Shaping a nanobody against a Streptomyces ATPase domain

The surface covered by the nanobody had two parts: a face of beta strands, with hydrophobic side chains set among charged ones, and an adjoining loop bearing a valine, a histidine and acidic residues. It belonged to a histidine kinase/HSP90-like ATPase domain-containing protein from Streptomyces. All structures and binding effects described here were inferred by computation, not observed in experiments.

Target sequence: MLLVVSELVTNVLRHAAHSPVTDVGITVATGQLVVSVADAEPRLPELTDDRMGAGLRMVAELAAGYDGDLSAEPAVDHDGKVVLVRFQIPS

Starting nanobody: QVQLQESGGGLVQAGGSLRLSCAASGNTFSIDIMGWYRQAPGKEREFVAGIRGVRTSYADSVKGRFTISRDNAKNTVYLQMNSLKPEDTAVYYCAARSSVEFKTYWGQGTQVTVSS

A model of the two together, with the target as the first chain:
């Protein structure tokens, strides 16, 4: 469990984080891991399969392997965005 | 499961002031971040101000004129808008984020119109 979660978080940070990152959130509850990465770029990325950058595509494929997903939304507390990655993890 | 209700919008002359309020109701226990966006006709929605605990952030275009504050007991965020300009005319949207659900909630918006 802990090794899998650590590996998933590491892969999200390696491939989904864009400089400058302003915050990272990690939550594990009821069989789900959620990783959120906030930065100072307010433009949302293209998340369609044929328009997605290589890093985000790798994260999306990783999440899909755990019956999860990838999304992006405007930040609330600053001018920027948040990328959210969800993994369904058997507990 | 969180509802946001904005109030305080309206018509005001340039140089005037308005105070917007946004009350969060429902399952508000985990609301840790609140903020304001605005959208003028023909433009993209843009960040105005945000608050997380004691930390505040402002768009450059409103620094020194707008002040965000929050009453945690009421789960209400305020935007004091001073020295209003015609370019501040927009629909102002409240946003709140739940740290438990990892979800952002948006209000319906309130119109602010600044006449010259």
């Amino acid at each position: 469990m802990l090794l899998v979660v650590s590996e998933l978080v590491t892969n999200v940070l390696r491939h989904a984080a864009h400089s400058p990152v302003t915050d990272v959130g990690i939550t594990v509850a009821t069989g789900q891991l959620v990783v959120s990465v906030a930065d100072a770029e307010p433009r949302l990325p293209e998340l369609t399969d044929d328009r997605m950058g290589a890093g985000l595509r790798m994260v999306a494929e990783l999440a899909a392997g755990y019956d999860g997903d990838l999304s992006a939304e405007p930040a609330v507390d600053h001018d920027g965005k948040v990328v959210l990655v969800r993994f369904q993890i058997p507990s | 499961q969180v509802q946001l209700q904005e109030s305080g919008g309206g018509l005001v002359q340039a140089g005037g002031s308005l105070r917007l309020s946004c009350a969060a109701s429902g399952n508000t226990f985990s609301i840790d971040i609140m903020g304001w966006y605005r959208q003028a006709p023909g433009k993209e929605r843009e960040f105005v101000a945000g608050i997380r605990g004691v930390r505040t952030s402002y768009a450059d275009s409103v620094k020194g004129r707008f002040t965000i504050s929050r009453d945690n007991a009421k789960n209400t965020v305020y935007l004091q808008m001073n020295s209003l300009k015609p370019e501040d005319t927009a629909v102002y949207y409240c946003a709140a984020r739940s740290s438990v659900e990892f979800k952002t909630y948006w209000g319906q918006g309130t119109q602010v119109t600044v006449s010259s």

Residues are numbered sequentially along each chain, not by an antibody scheme. In the starting model, the binder's framework residues Tyr37, Phe47 and Trp106 lay along the target's stretch from Pro74 to Asp79. Among the binder's variable loops (CDRs), CDR2 supplied Arg52 for a salt bridge with target Asp23, and CDR3 placed Phe102 on the strands. This design was the first running best.

The first candidate was Gly35Ile + Arg97Gly. Gly35 in CDR1 grazed target Val76, while Arg97 in CDR3 brushed target Val76, Val82 and Leu84. The candidate was far inferior by the score. No reliable binding pose emerged, so neither the added bulk nor the missing arginine could be singled out.

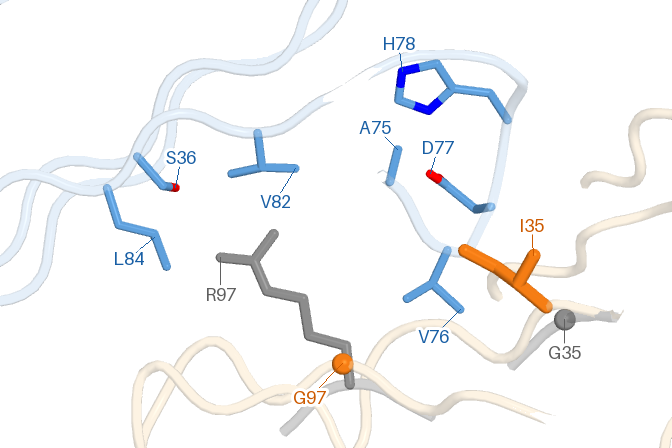
Gly35Ile + Arg97Gly laid onto the earlier pose, with old side chains gray, new ones orange, and target residues including Val76, Val82 and Leu84 blue. In every panel, a dashed line is a polar contact in that particular model; the text goes by what most predictions agree on, which may be fewer bonds.

Arg97Ser + Phe102Pro changed the same arginine along with the phenylalanine that rested on target Thr27, Val34 and Leu84 and hydrogen-bonded through its backbone to target Arg86. The modelled interaction got weaker. Ser97 settled against target Val76, but Pro102 kept only the Val34 and Leu84 contacts. Proline's smaller surface and constrained backbone, which lacks an amide hydrogen, may have suited the strands poorly.

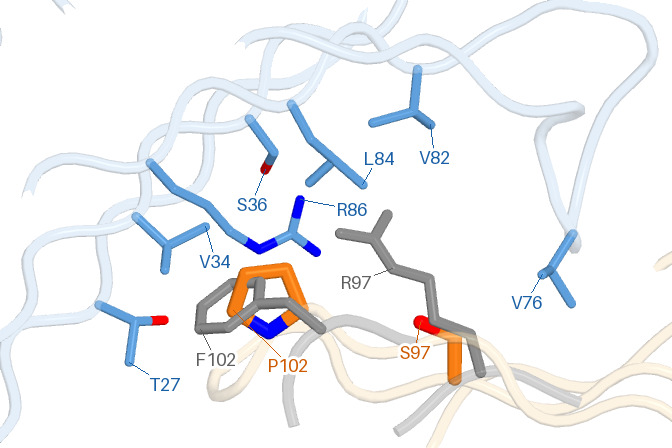
Arg97Ser + Phe102Pro with target Thr27, Val34, Val76, Leu84 and Arg86.

Gly35Asn + Arg97Lys again altered the two binder residues that skimmed target Val76. By the score it was far inferior, and it could not be placed with confidence. Since lysine preserved the positive charge, suspicion fell more on replacing the glycine.

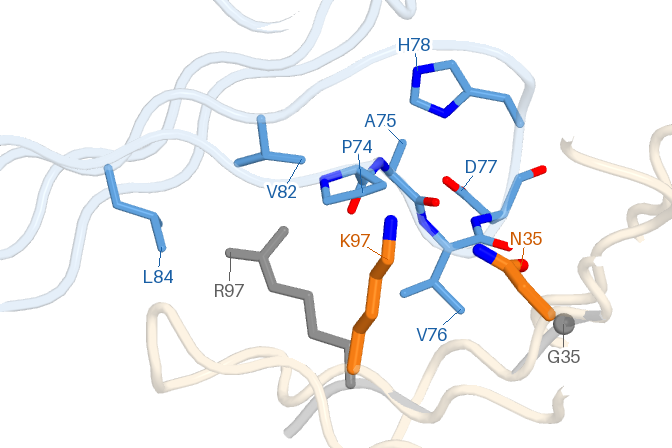
Gly35Asn + Arg97Lys laid onto the earlier pose, near target Val76, Asp77 and Val82.

In CDR2, Gly50Tyr + Ile51Val replaced a glycine lightly touching target Val76 and Asp77 and an isoleucine just reaching Asp77. The modelled interaction became much weaker, with no dependable pose. A tyrosine ring may have crowded the target loop, although the valine's effect was not separated.

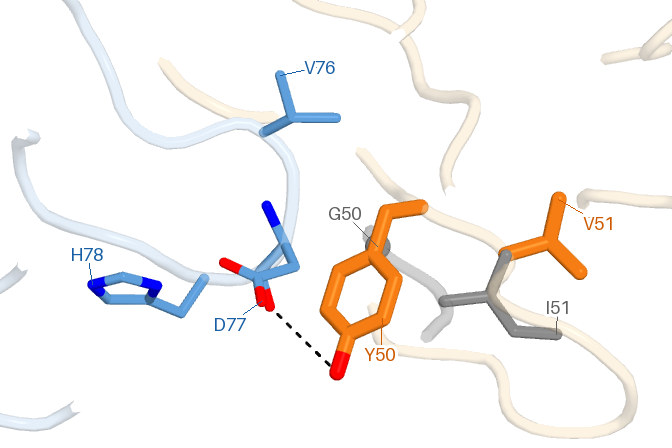
Gly50Tyr + Ile51Val beside target Val76, Asp77 and His78.

Thr104Ile changed a CDR3 residue that hydrogen-bonded to target Glu73 and leaned on target Val76. This candidate was superior by the score and became the running best. Ile104 gave up the hydrogen bond but packed against target Glu73, Pro74 and Val76. Binder Tyr37 also met Val76, shifting its hydrogen bond from the target's backbone at Ala75 to that at Val76. Isoleucine is branched like threonine but larger and nonpolar, so closer packing around the loop probably outweighed the lost bond.

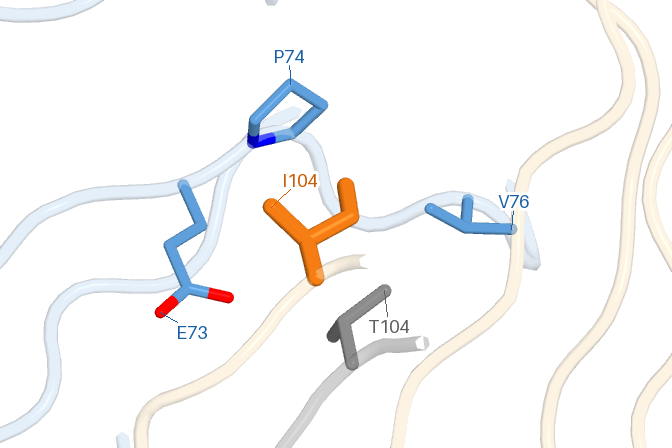
Thr104Ile with target Glu73, Pro74 and Val76.

Next came Ile33Arg + Val54Ser. Ile33 in CDR1 lay against target Val76 and Asp77, whereas Val54 in CDR2 had no lasting contact. The modelled interaction got stronger, and both edits were carried forward. Arg33 formed a salt bridge with target Asp23 and stayed against Asp77; Ser54 made no steady contact. Elsewhere, the backbones of binder Val100 and Glu101 gained hydrogen bonds to target Thr27 and Arg86 respectively, and binder Phe102 reached target Ser36. Binder Arg52 lost a salt bridge to Asp77, and binder Arg97 its packing on Val76. A positive charge near two aspartates was the likeliest benefit, though it was not tested alone.

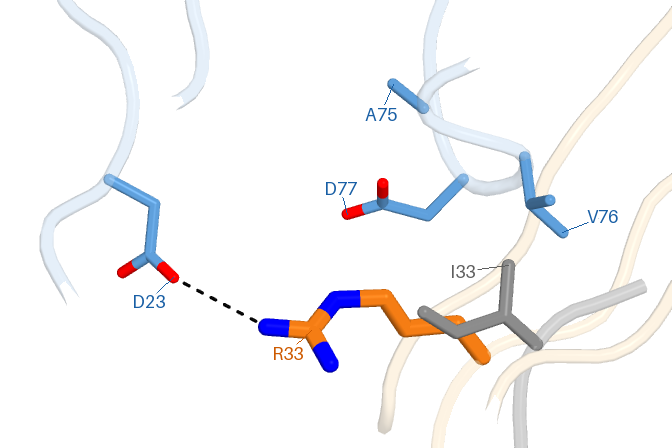
Ile33Arg with target Asp23, Val76 and Asp77.

Ser98Asp + Glu101Leu edited CDR3, where Ser98 had no steady partner and Glu101 bonded through its backbone to target Arg86. The pair proved superior by the score and joined the running best. Asp98 remained without a partner, while Leu101 kept the backbone bond and added packing on target Ala29. That hydrophobic contact plausibly helped, but a contribution from Asp98 could not be excluded.

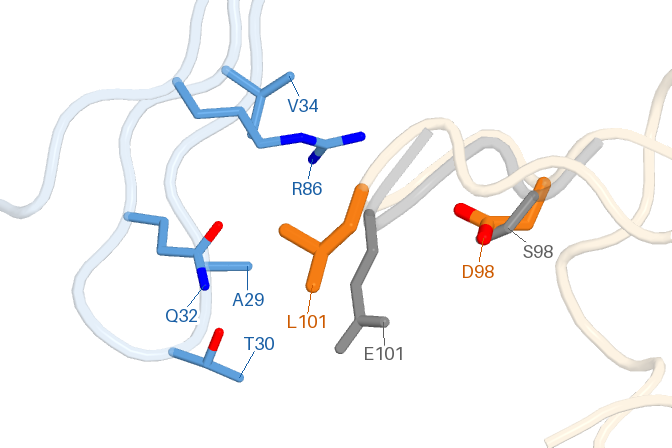
Ser98Asp + Glu101Leu near target Ala29, Gln32 and Arg86.

Ser57Ala + Phe102Leu involved a CDR2 serine resting on target His78 and the phenylalanine now spanning target Gly25, Thr27, Val34, Ser36 and Leu84. The score was essentially unchanged, and the running best stood. Ala57 still met His78, suggesting that the hydroxyl was dispensable. Leu102 packed only on Leu84, with a backbone bond to target Arg86, and binder Arg33 lost its bridge to target Asp23. The contacts did not explain why these losses cost so little.

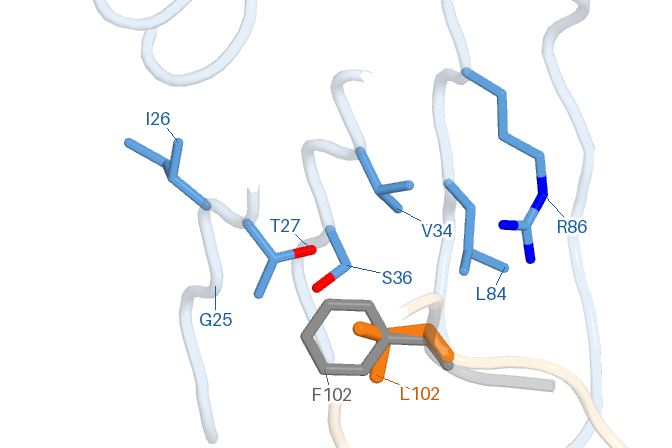
Phe102Leu with target Gly25, Thr27, Val34, Ser36 and Leu84.

Gly35Tyr + Gly50Tyr replaced two glycines bordering target Val76, the latter also near target Asp77. The modelled interaction got far weaker, and no trustworthy pose was found. The glycines probably mattered for the room they left to the target loop.

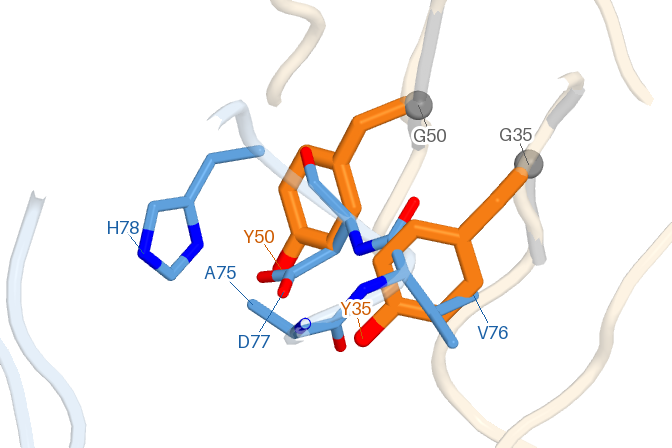
Gly35Tyr + Gly50Tyr laid onto the earlier pose, beside target Ala75 through His78.

Leu101Glu + Ile104Thr restored two starting residues, where Leu101 had engaged target Ala29 and Arg86 and Ile104 had covered target Pro74 and Val76. The result was inferior by the score. Glu101 held no steady contact, and Thr104 traded packing for the hydrogen bond to target Glu73. Binder Tyr37 slipped back from target Val76 to Ala75, and binder Arg97 lost a hydrogen bond it had acquired to the Pro74 backbone. The recovered polar bond apparently could not repay these losses.

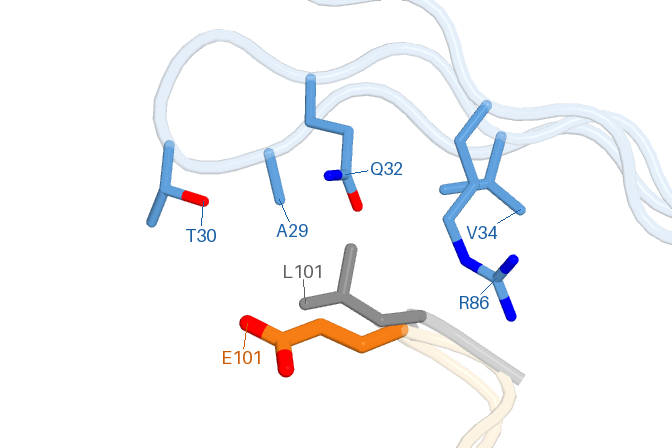
Leu101Glu near target Ala29, Gln32 and Arg86.

In Arg33Ala + Val100Thr, the old arginine bridged to target Asp23 and lay on Asp77, and the valine's backbone bonded to target Thr27. The modelled interaction weakened sharply. Ala33 touched target Val76 instead, and Thr100 only skimmed target Thr27 and Ala29. Binder Tyr37 returned to target Ala75 and binder Arg97 lost a salt bridge with target Glu73, although binder Arg52 regained its bridge to Asp77. Disturbing several parts of the interface at once may explain the size of the drop.

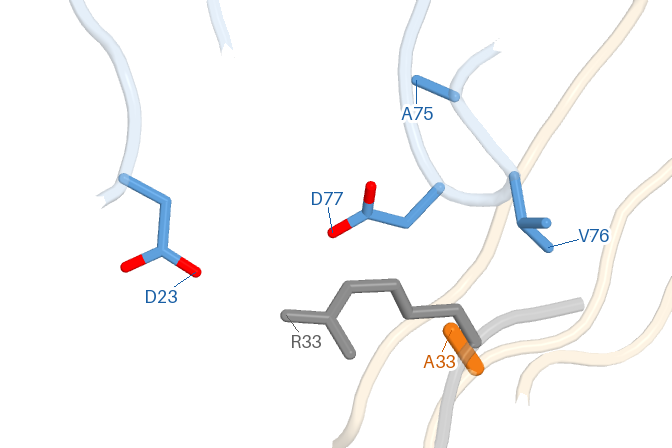
Arg33Ala with target Asp23, Val76 and Asp77.

Arg97Asp + Ile104Phe changed the arginine linked to target Glu73 and the Pro74 backbone, and the isoleucine on target Pro74 and Val76. It was inferior by the score. Asp97 merely packed on Val76. Phe104 spread over target Glu73, Val76, Val82 and Leu84, while binder Tyr37 lost its hold on Val76. Reversing the charge near Glu73 was a likely cost, and the ring's wider reach did not rescue the pair.

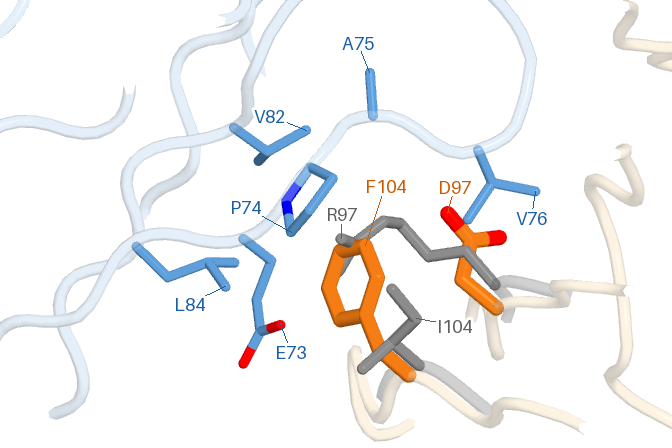
Arg97Asp + Ile104Phe with target Glu73, Pro74, Val76, Val82 and Leu84.

Gly50Ala + Arg97Leu altered the glycine beside target Val76 and Asp77 and the arginine holding target Glu73 and Pro74. The modelled interaction was much weaker, and the pose became uncertain. Even a methyl group may have been too much at position 50, though leucine also could not make the arginine's polar bonds.

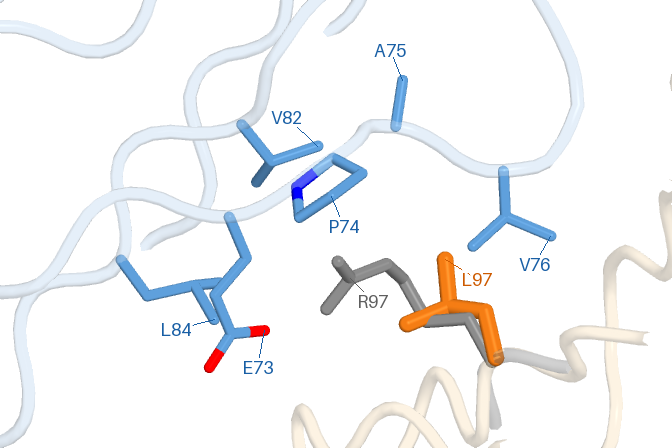
Arg97Leu laid onto the earlier pose, near target Glu73, Pro74 and Val76.

Arg33Ser + Ile104Thr replaced the binder's partners for target Asp23 and Asp77 and for target Pro74 and Val76, respectively. By the score, this candidate was inferior. Ser33 lay on Val76 with no salt bridge, and Thr104 bonded to target Glu73. Binder Tyr37 again retreated to target Ala75, and binder Arg97 lost its Pro74 bond. Both shifts had accompanied the earlier return to threonine, suggesting that Ile104 helped position these residues.

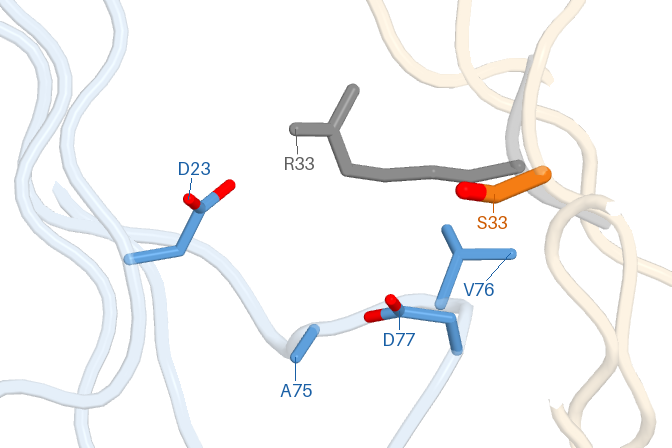
Arg33Ser with target Asp23, Val76 and Asp77.

Gly35Met + Phe102Asn changed the glycine next to target Val76 and the ring covering the target's strands around Val34 and Leu84. It was far inferior by the score and yielded no reliable pose. Methionine may have crowded the loop, and polar asparagine was probably a poor match for the hydrophobic patch.

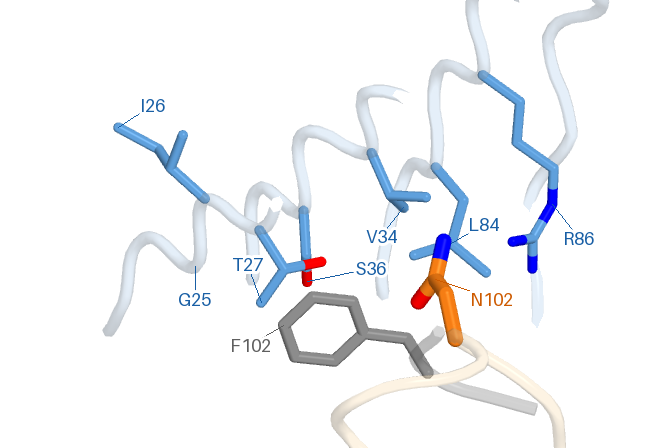
Phe102Asn laid onto the earlier pose, over target Thr27, Val34 and Leu84.

With Ala95Glu + Arg97His, the edits fell on a CDR3 alanine against target Val76 and the arginine bonded to target Glu73 and Pro74. The modelled interaction got much weaker, leaving no clear placement. A larger, charged side chain beside Val76 was a plausible cause, as was the loss of the arginine.

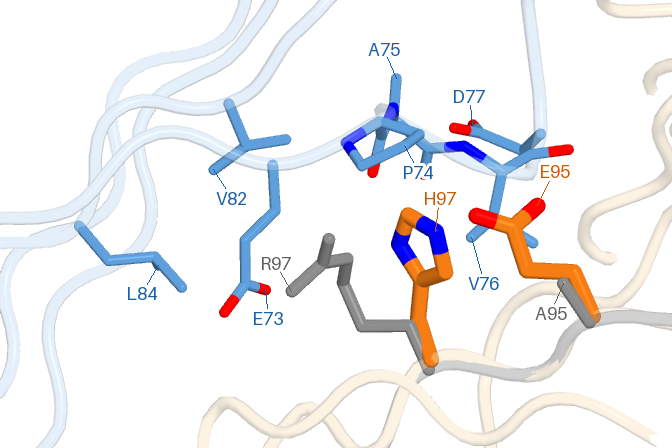
Ala95Glu + Arg97His laid onto the earlier pose, near target Glu73, Pro74 and Val76.

Arg97Glu + Leu101Glu replaced that same partner of target Glu73 and Pro74, plus the leucine on target Ala29. The candidate came out inferior by the score. Glu97 rested on target Val76 without the polar links, Glu101 kept only the backbone bond to target Arg86, and binder Tyr37 moved back to target Ala75. Repulsion from Glu73 and lost packing could both have contributed.

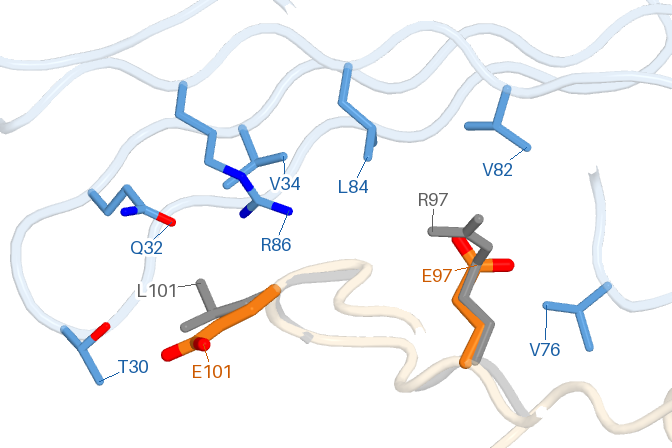
Arg97Glu + Leu101Glu near target Gln32, Val76, Leu84 and Arg86.

Phe102Leu alone exchanged the ring lying across target Gly25, Thr27, Val34, Ser36 and Leu84. The modelled interaction stayed about level, and the edit was not kept. Leu102 held Val34 and Leu84 and made a backbone bond to target Arg86. Binder Ile104 gained contact with target Glu73, while binder Arg33 again lost its bridge to target Asp23. A smaller hydrophobic residue thus seemed sufficient, and that bridge was apparently not essential in every setting.

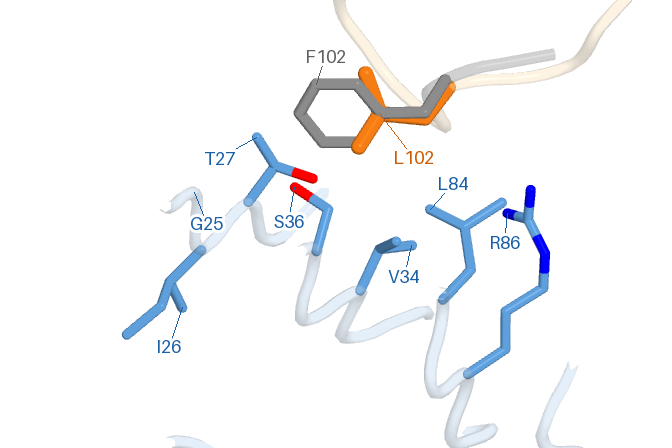
Phe102Leu with target Thr27, Val34, Leu84 and Arg86.

Gly50Asn + Ile51His changed the CDR2 residues at the fringe of target Asp77, the glycine also brushing target Val76. The candidate was far inferior by the score, with no credible pose. Crowding at position 50 again fitted the result, although histidine might also have disturbed the nanobody's own packing.

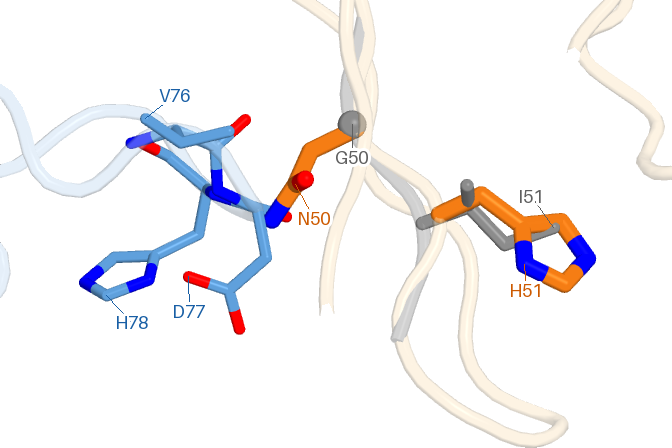
Gly50Asn + Ile51His laid onto the earlier pose, beside target Val76, Asp77 and His78.

The best design overall carried Ile33Arg + Val54Ser + Ser98Asp + Glu101Leu + Thr104Ile. It was far superior to the start by the score, and its interface was predicted with confidence.

Final nanobody: QVQLQESGGGLVQAGGSLRLSCAASGNTFSIDRMGWYRQAPGKEREFVAGIRGSRTSYADSVKGRFTISRDNAKNTVYLQMNSLKPEDTAVYYCAARDSVLFKIYWGQGTQVTVSS

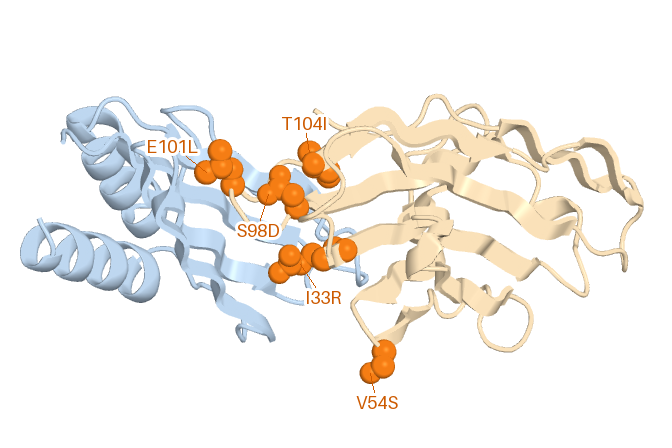
The whole final complex, with the target pale blue, the binder pale orange, and side chains that differ from the start as orange spheres.

The predictions favored a binder that enclosed target Pro74 and Val76 in nonpolar surface, supplied by Tyr37, Ala95, Ile104 and Trp106, with binder Phe47 and Ser57 farther along the loop. Of the retained edits, only isoleucine at 104 showed its benefit in isolation. On the strands, they favored hydrophobic CDR3 side chains, leucine at 101 and phenylalanine or leucine at 102, with backbone hydrogen bonds to target Thr27 and Arg86. Positive charge suited the acidic residues, with binder Arg33 and Arg52 facing target Asp23 and Asp77, and binder Arg97 facing target Glu73.

The predictions also favored leaving room for the target loop: every candidate that enlarged binder Gly35, Gly50 or Ala95 was far inferior, though each carried a second edit. With the same caution, the binder choices to avoid were small residues at 33, acidic or other replacements of Arg97, proline or asparagine at 102, and a return to polar side chains at 101 and 104.